Sequence changes in a nanobody against an NAD(P)-binding domain-containing protein

Target sequence (possibly one domain of the protein): MTGATGVLGSALTPRLVEAGFEVRAASRGARQARGPVEWVVADIATGAGLDGALAGVDTVLHLAAAPYRGRYTRQVDLEGTRRLADAAARAGVEHLVYPSIVGIDHVPWGYFRTKVAAEEALAASAVPWSIVRITQFHDFVDRAFTAMARLGVLVADRGVPVQPVDPRDAADRLVEQAGRAASRAVEVFGGPQVLSFDEAARCWLEGGGRRRPVLPLRIPGELGRAFRAGHLTTGPGGRTTWREFLHENRG

Starting nanobody (VHH): EVQLVESGGGVVQPGGSLRLSCAASGFTIRGYAMSWVRQAPGKGPEWVSSILRYDGFTLYADSVKGRFTISRDNSKNTLYLQMNSLRPEDTALYYCARDADGNDPGVFDYSSQGTLVTVSS

Here is the predicted structure of the unmutated complex.
């Protein structure tokens, strides 16, 4: 598994162990531990240590993703995914599971185009694969509003729907996928509720006890039209609501 | 801003116990993987323990497993390390750290200054 200490990986790791998987976690940072989780050093952006990390591995959970940083995002998300898929095929891996994002093929954003390219590189590889597109994690929505609140105001396009999903619910869905044969298909998983961006912002302020103005904004152009078309939403899948997450995280 | 402030270091005899605390501000500790790291005199940093986001899944280095316990109190936004059955080789500067969000860009993005633990007779 790549990305074991991230948002999704932190939820997924204990669930894989509980389900009876022997987990090998790969990271650039050296950690030396034995037990239900084995840590190995590998770098998917460069390929260093990757063949050793994949030795004897049946199933790969590829969670590693860079924050959007231009070339580094391309190195990790696209080139890293291609490199991992090729190495996994050589190692005889039977299933590579790749969590992706709902609606990336309908929204003209450069970050999403990199994710589409990573999906295509995986689908073109020799490794048996499954892709699960997930709506926006609670933690990322929370971080976005936190950044706006530091500037003194939340801005929201009232026409943009969002479907916040708990990483723990997504982790349960990925444990199920990892226990199955490769689907060679793109599947979707969403949070329990579709909210307007304005509703999500007001819920955030309420849960945080903060007072900030919520200014209406209409995102211009083709990008704004794509967001307002609801392409980042799907059918319900998770159980944990945005409000429930905020109450747990507040205290 | 993000701050991590540790306390609880000191001198203890072999077989003794200490409890380290790490108070976090500027972020919610439950939402991040948190770690303890130690550095013995003249040596490089050694990872000791981590607690993952959400469910509080814990990980230990082989050298401390069964003797040390990592925990957190979300209501106090505080990380703990209970150190039991201390040995002279546990003597080090101990600090807490937050795992970076980018999955692997350098392991930690914030750390505390450290508190000295000395295990000697």
């Amino acid at each position: 598994m790549t990305g074991a200490t991230g948002v999704l990986g932190s939820a997924l790791t204990p669930r894989l162990v509980e389900a009876g998987f022997e987990v090998r976690a790969a990271s650039r940072g050296a950690r030396q531990a034995r037990g239900p989780v084995e840590w190995v050093v590998a770098d998917i952006a460069t390929g260093a240590g990757l063949d050793g990390a994949l030795a004897g591995v049946d199933t790969v959970l590829h969670l590693a993703a860079a924050p959007y940083r231009g070339r580094y995002t391309r190195q990790v998300d696209l080139e890293g995914t291609r490199r991992l898929a090729d190495a996994a095929a050589r190692a005889g891996v039977e299933h590579l599971v790749y969590p992706s994002i709902v609606g990336i093929d309908h929204v003209p954003w450069g970050y999403f185009r990199t994710k589409v390219a990573a999906e295509e590189a995986l689908a073109a590889s020799a490794v048996p694969w499954s892709i699960v597109r997930i709506t926006q994690f609670h933690d990322f929505v929370d971080r976005a509003f936190t950044a706006m609140a530091r500037l003194g105001v939340l801005v929201a396009d009232r026409g943009v729907p969002v479907q916040p999903v708990d990483p723990r619910d997504a982790a349960d869905r990925l444990v199920e996928q990892a226990g199955r044969a490769a689907s060679r298909a793109v599947e979707v998983f969403g949070g329990p509720q579709v909210l307007s961006f304005d509703e999500a912002a007001r819920c955030w302020l309420e849960g945080g006890g903060r007072r900030r103005p919520v200014l209406p904004l209409r995102i211009p152009g083709e990008l704004g039209r794509a967001f307002r078309a609801g392409h980042l939403t799907t059918g319900p899948g998770g159980r944990t609501t945005w409000r429930e997450f905020l109450h747990e995280n507040r205290g | 801003e993000v701050q991590l402030v540790e306390s609880g270091g000191g001198v203890v005899q072999p077989g003794g116990s200490l409890r380290l605390s790490c108070a976090a501000s500027g972020f919610t500790i439950r939402g991040y993987a948190m770690s303890w790291v130690r550095q013995a005199p003249g040596k490089g940093p050694e990872w000791v323990s981590s607690i993952l986001r959400y469910d509080g899944f814990t990980l230990y280095a082989d050298s401390v497993k069964g003797r040390f316990t990592i925990s957190r109190d979300n209501s106090k936004n505080t990380l703990y390390l209970q150190m039991n059955s201390l040995r002279p080789e546990d003597t080090a500067l101990y600090y807490c750290a937050r795992d970076a969000d980018g999955n692997d860009p350098g392991v930690f993005d914030y750390s505390s200054q450290g508190t000295l633990v000395t295990v000697s007779s």

The site comprised the target's Gly3–Gly6 loop, the following helix through Arg15, a hydrophobic patch at Val37 and Trp39, and charged residues including Arg31, Asp139, Arg143 and Glu248. Numbering is sequential along each chain, without an antibody scheme. All structures and outcomes were computed, with binding judged from the quality of the predicted interface and never measured.

Round 1. S50A+F57E ranked far below the starting design. Binder Phe57 had rested against target Thr13, Pro14 and Val37, while binder Ser50 only grazed target Arg31. The variant could not be placed reliably. A carboxylate probably suited that largely nonpolar surface poorly, although the two changes were not separated.

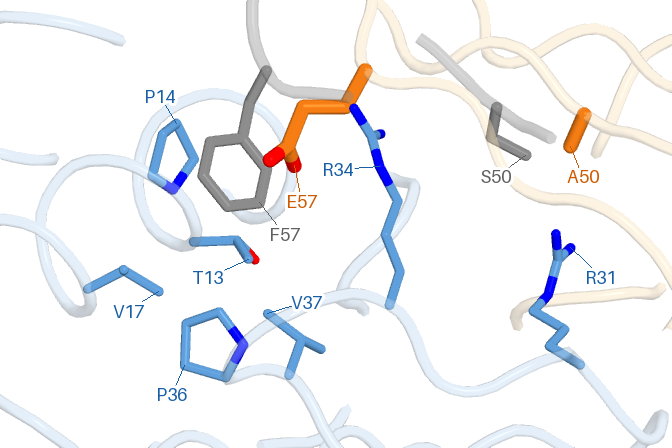
S50A+F57E near target Thr13, Pro14, Arg31 and Val37, with old side chains gray, new ones orange and target residues blue. In every panel, a dashed line is a polar contact in that particular model; only those that persist from model to model count as bonds in the text.

Round 2. With Y54L+D55R, computed binding went down sharply. Binder Tyr54 had hydrogen-bonded to target Asp139 and touched Val7, Ser10, Ala11, Pro167 and Arg168, while binder Asp55 formed a salt bridge with target Arg15. No dependable complex emerged. Losing the phenol and facing one arginine with another could each have contributed.

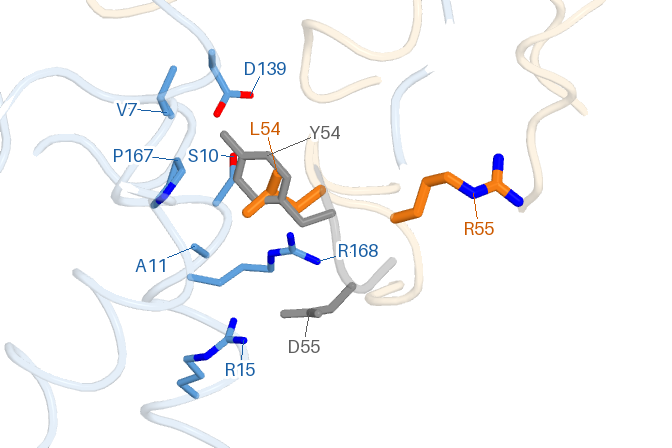
Y54L+D55R beside target Ser10, Arg15, Asp139 and Arg168.

Round 3. D104T underperformed the starting design in silico. Binder Asp104 had brushed target Arg28, whereas the threonine lay against target Trp39 in a different binding orientation. Because the nanobody had moved, no single contact explained the decline.

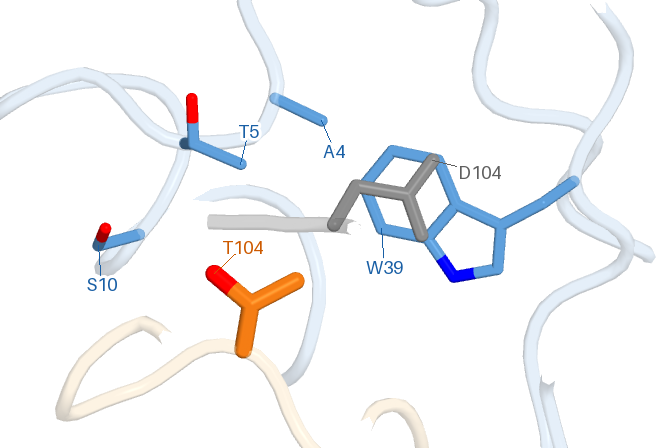
D104T near target Thr5, Ser10 and Trp39, with the old binder superposed on the new pose.

Round 4. S50K was strongly disfavored by the calculation. The binder's small serine had sat just within reach of target Arg31, and the variant found no convincing placement. A long, positive lysine may have both crowded and repelled that arginine.

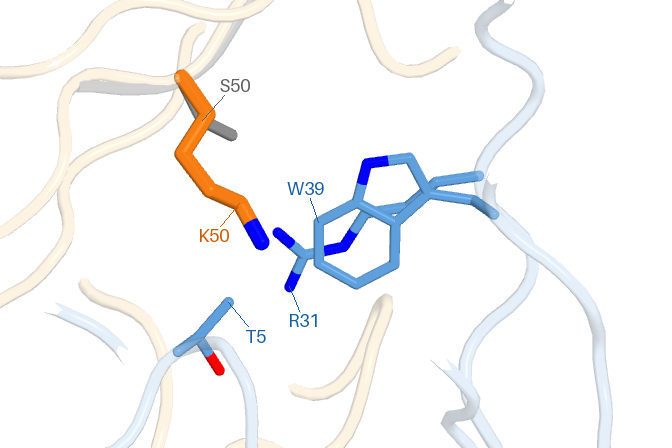
S50K superposed on the earlier pose, near target Thr5, Arg31 and Trp39.

Round 5. N103D was predicted to be harmless but brought no clear gain, so the starting design was retained. Binder Asn103 had contacted target Gly3 and Ala64, and the similarly sized aspartate kept only Ala64. Its charge found no partner in this model.

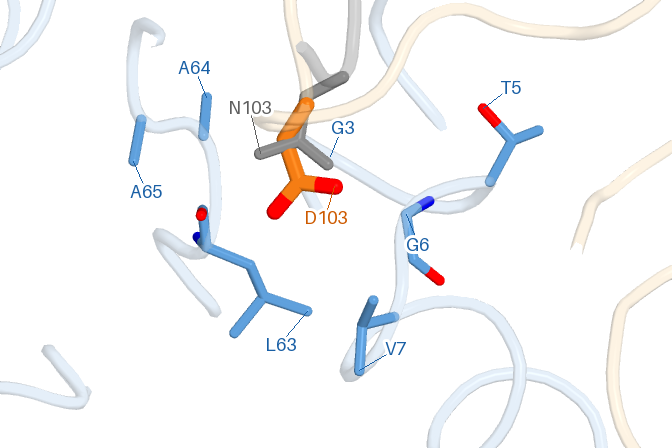
N103D beside target Gly3, Ala64 and Ala65.

Round 6. D55R+G102L ranked much lower than the starting design. Binder Asp55 had paired with target Arg15, and binder Gly102 had skimmed target Ala65. The variant's position was uncertain, as in round 2. Charge reversal at 55 was the shared suspect, but it never occurred alone.

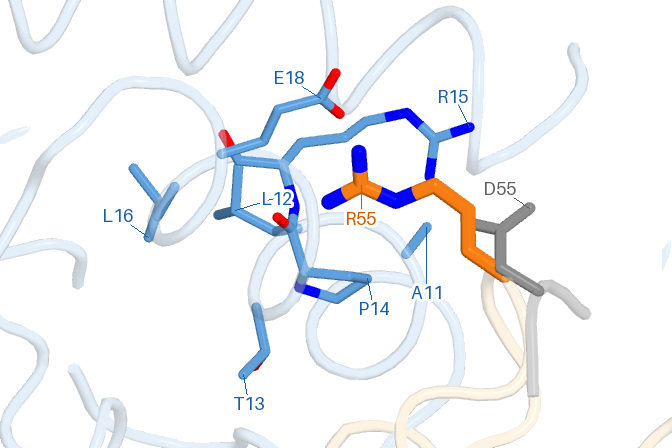
D55R superposed on the earlier pose, near target Pro14, Arg15 and Glu18.

Round 7. R53G outperformed the starting design in silico and became the best design so far. Binder Arg53 had hydrogen-bonded to the target's Thr5 backbone and contacted Gly6, Val7 and Ser10, but also lay close to target Arg143. Glycine kept only a faint contact with Ser10. Binder Ser50 gained a hydrogen bond to target Arg31, binder Asp55 met target Pro14, and binder Tyr54 exchanged target Val7, Ser10 and Ala11 for Phe245. Relief of charge repulsion, perhaps with a more flexible loop, apparently outweighed the lost contacts.

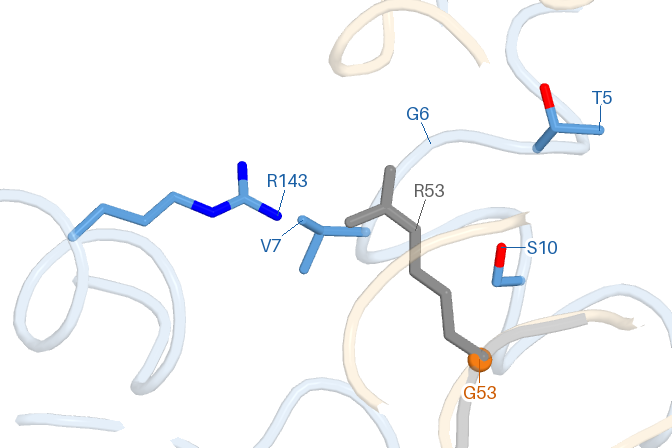
R53G beside target Thr5, Gly6, Val7, Ser10 and Arg143.

Round 8. L52T, made on the R53G design, was predicted to be very harmful. Binder Leu52 had nestled among target Thr5, Ser10 and Thr13, and the variant gave no trustworthy arrangement. Threonine was probably too short and polar to fill that space.

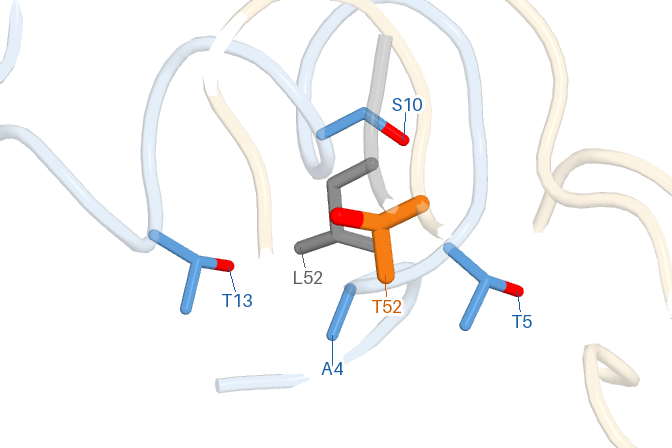
L52T among target Ala4, Thr5, Ser10 and Thr13.

Round 9. Computed binding went up with N103D+P105L, and both changes were carried forward. Binder Asp103 kept the asparagine's backbone hydrogen bond with target Ala65 and added a salt bridge to Arg69. Binder Pro105 had lain against target Gly3, Ser27 and Trp39, whereas the leucine contacted Arg28 and formed backbone hydrogen bonds with Arg28 and Gly29. Binder Asp104 lost its salt bridge to target Arg28. Replacing proline freed a backbone NH, which may have helped, but N103D had been neutral only before R53G, so the credit could not be divided.

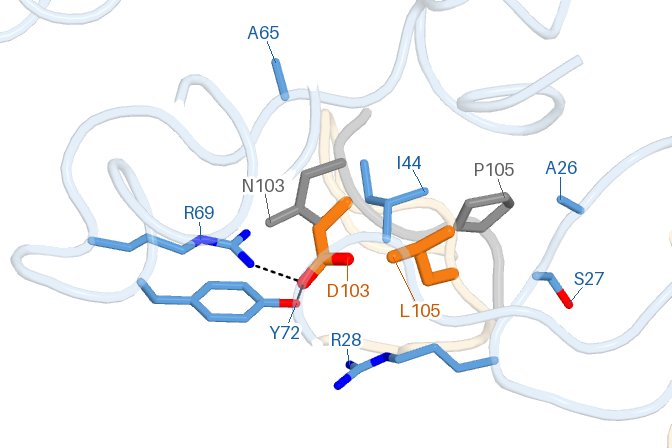
N103D+P105L near target Arg28, Ala65 and Arg69, with the old binder superposed on the new pose.

Round 10. D104T+G106P+F108Y ranked higher and became the best design so far. Binder Thr104 replaced the aspartate's glancing contacts with packing against target Tyr72 and Val76 and a backbone hydrogen bond to Arg28. Binder Pro106 made no lasting contact where glycine had skimmed target Ser27–Gly29, and binder Tyr108, like the phenylalanine, hardly reached target Arg31. Binder Val107 gained contact with target Arg28, while binder Ser50, Asp99 and Gly102 lost hydrogen bonds. Threonine's methyl group plausibly suited its nonpolar neighbors, but given round 3, any benefit seemed to depend on the surrounding sequence.

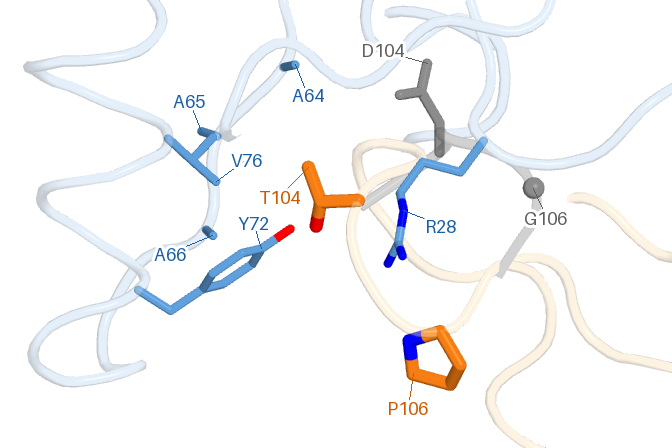
D104T+G106P near target Arg28, Tyr72 and Val76, with the old binder superposed on the new pose.

Round 11. G31W+D99S+L105V ranked far below the round 10 design. Binder Gly31 had made little contact, whereas tryptophan reached target Phe245, Glu248 and Asn249. Binder Ser99 gave up the salt bridge to target Arg31, and binder Val105 still met target Arg28 but traded packing on Tyr72 for a backbone hydrogen bond. Hydrogen bonds from binder Tyr32 and Tyr54 to target Arg143 and Asp139 also disappeared. These losses probably outweighed the added aromatic surface.

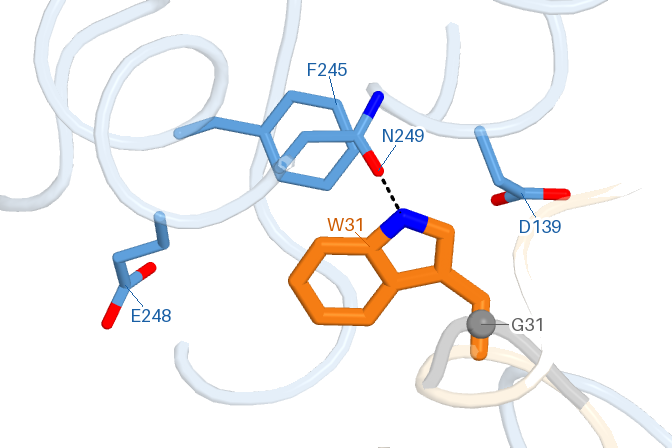
G31W beside target Asp139, Phe245, Glu248 and Asn249.

Round 12. The calculation heavily disfavored R30Q+F57W+A100L. Binder Gln30 lost the arginine's salt bridge to target Glu248. Binder Trp57 spread beyond the phenylalanine's site onto target Ser10, Ala33, Val37 and Trp39, and binder Leu100 lost the alanine's marginal contact with target Thr5. The nanobody shifted, drawing its Leu52 away from target Ser10 and Thr13. The larger ring may have displaced its neighbors, though the lost charge could have mattered as much.

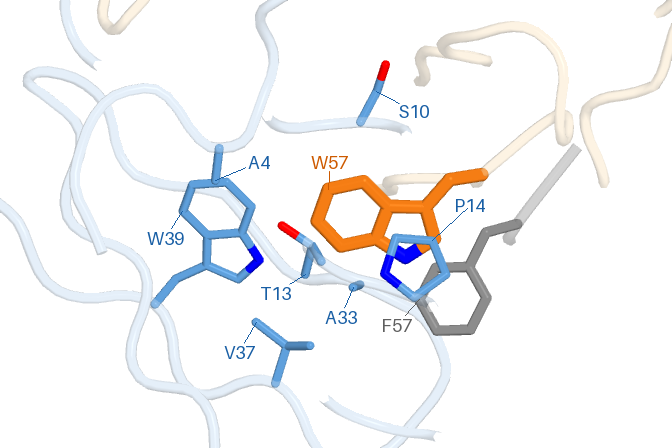
F57W beside target Thr13, Pro14, Val37 and Trp39.

Round 13. T28N+D99I+G102S sent computed binding steeply down. Binder Thr28 and Gly102 had only brushed the target, whereas binder Asp99 had contacted target Thr5 and paired with Arg31. No reliable complex was obtained. Loss of that ion pair was a plausible cause, as was the replacement of a flexible loop glycine.

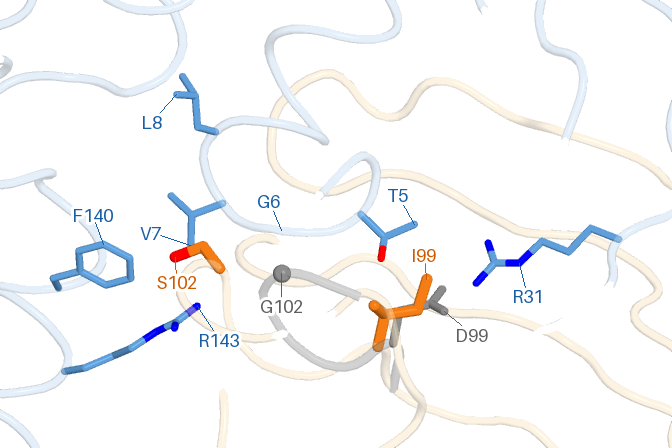
D99I+G102S superposed on the earlier pose, near target Thr5, Gly6, Arg31 and Arg143.

Round 14. D101W underperformed the best design so far in silico. Binder Asp101 had formed a salt bridge with target Arg143 and a hydrogen bond to the Val7 backbone. Tryptophan lay against target Val7, Asp139, Phe140 and Arg143 but made neither polar interaction, suggesting that matched charge mattered more here than bulk.

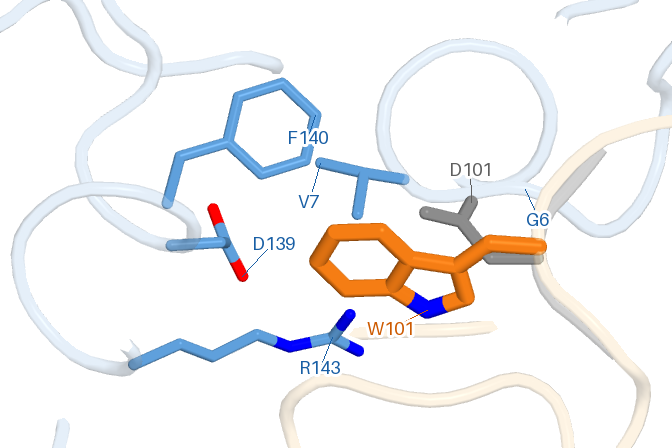
D101W among target Val7, Asp139, Phe140 and Arg143.

Round 15. R30H+L59V was predicted to be harmful. Binder His30 hydrogen-bonded to target Asn249 in place of the arginine's salt bridge with Glu248. Binder Leu59 had spanned target Val37 and Trp39, but the shorter valine reached only Trp39. Binder Asp62 also lost its salt bridge to target Arg34. Either change could have been responsible.

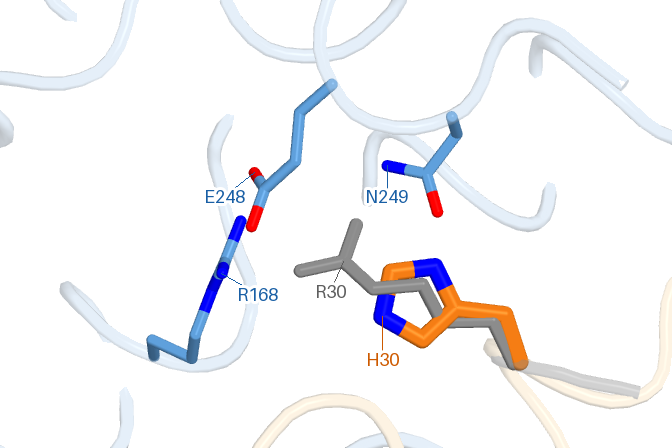
R30H beside target Arg168, Glu248 and Asn249.

Round 16. F57H+D99S+T104D ranked far lower than the best design so far. Binder Phe57 had covered target Thr13, Pro14 and Val17, binder Asp99 had paired with target Arg31, and binder Thr104 had met target Tyr72 and Val76. The variant's placement was unresolved. Making two packing residues more polar while removing a salt bridge probably cost too much, although the individual shares remained unknown.

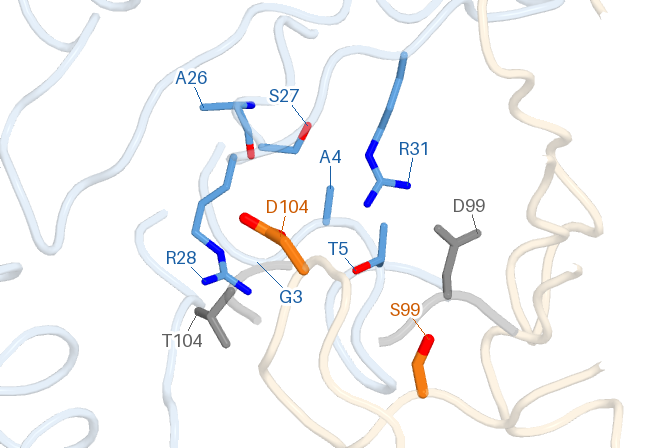
D99S+T104D near target Thr5, Ser27, Arg28 and Arg31.

The best design overall came from round 10 and carried R53G+N103D+D104T+P105L+G106P+F108Y. It ranked far higher than the starting design, and its interface was predicted with confidence.

Final sequence: EVQLVESGGGVVQPGGSLRLSCAASGFTIRGYAMSWVRQAPGKGPEWVSSILGYDGFTLYADSVKGRFTISRDNSKNTLYLQMNSLRPEDTALYYCARDADGDTLPVYDYSSQGTLVTVSS

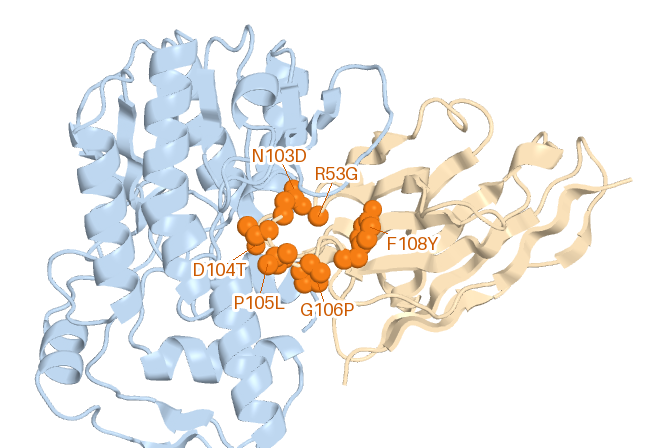
The final complex, with the target pale blue, the binder pale orange and side chains differing from the start as orange spheres.

Overall, the predictions favored a binder that met this target's arginines with carboxylates: binder Asp55, Asp62, Asp99 and Asp101 paired with target Arg15, Arg34, Arg31 and Arg143, respectively, while binder Arg30 complemented target Glu248. They also favored well-fitted hydrophobic and aromatic side chains, with binder Leu52 and Phe57 along the target's Ser10–Val17 helix, binder Leu59 on target Val37 and Trp39, and binder Tyr54 bonded to target Asp139. Of these, only Leu52 and Asp101 were tested by single changes. Glycine was preferred to arginine at binder position 53, and the binder's Asp103–Val107 stretch was favored as a group, engaging target Arg28 and Tyr72 through backbone hydrogen bonding and packing.

The calculations argued against positive charge near the target's arginines, as at binder positions 50, 53 and probably 55, against a shorter polar residue at 52, and against trading salt bridges for bulk. Tryptophan at binder position 31, 57 or 101 widened the local contact, yet every design carrying one of those changes ranked lower.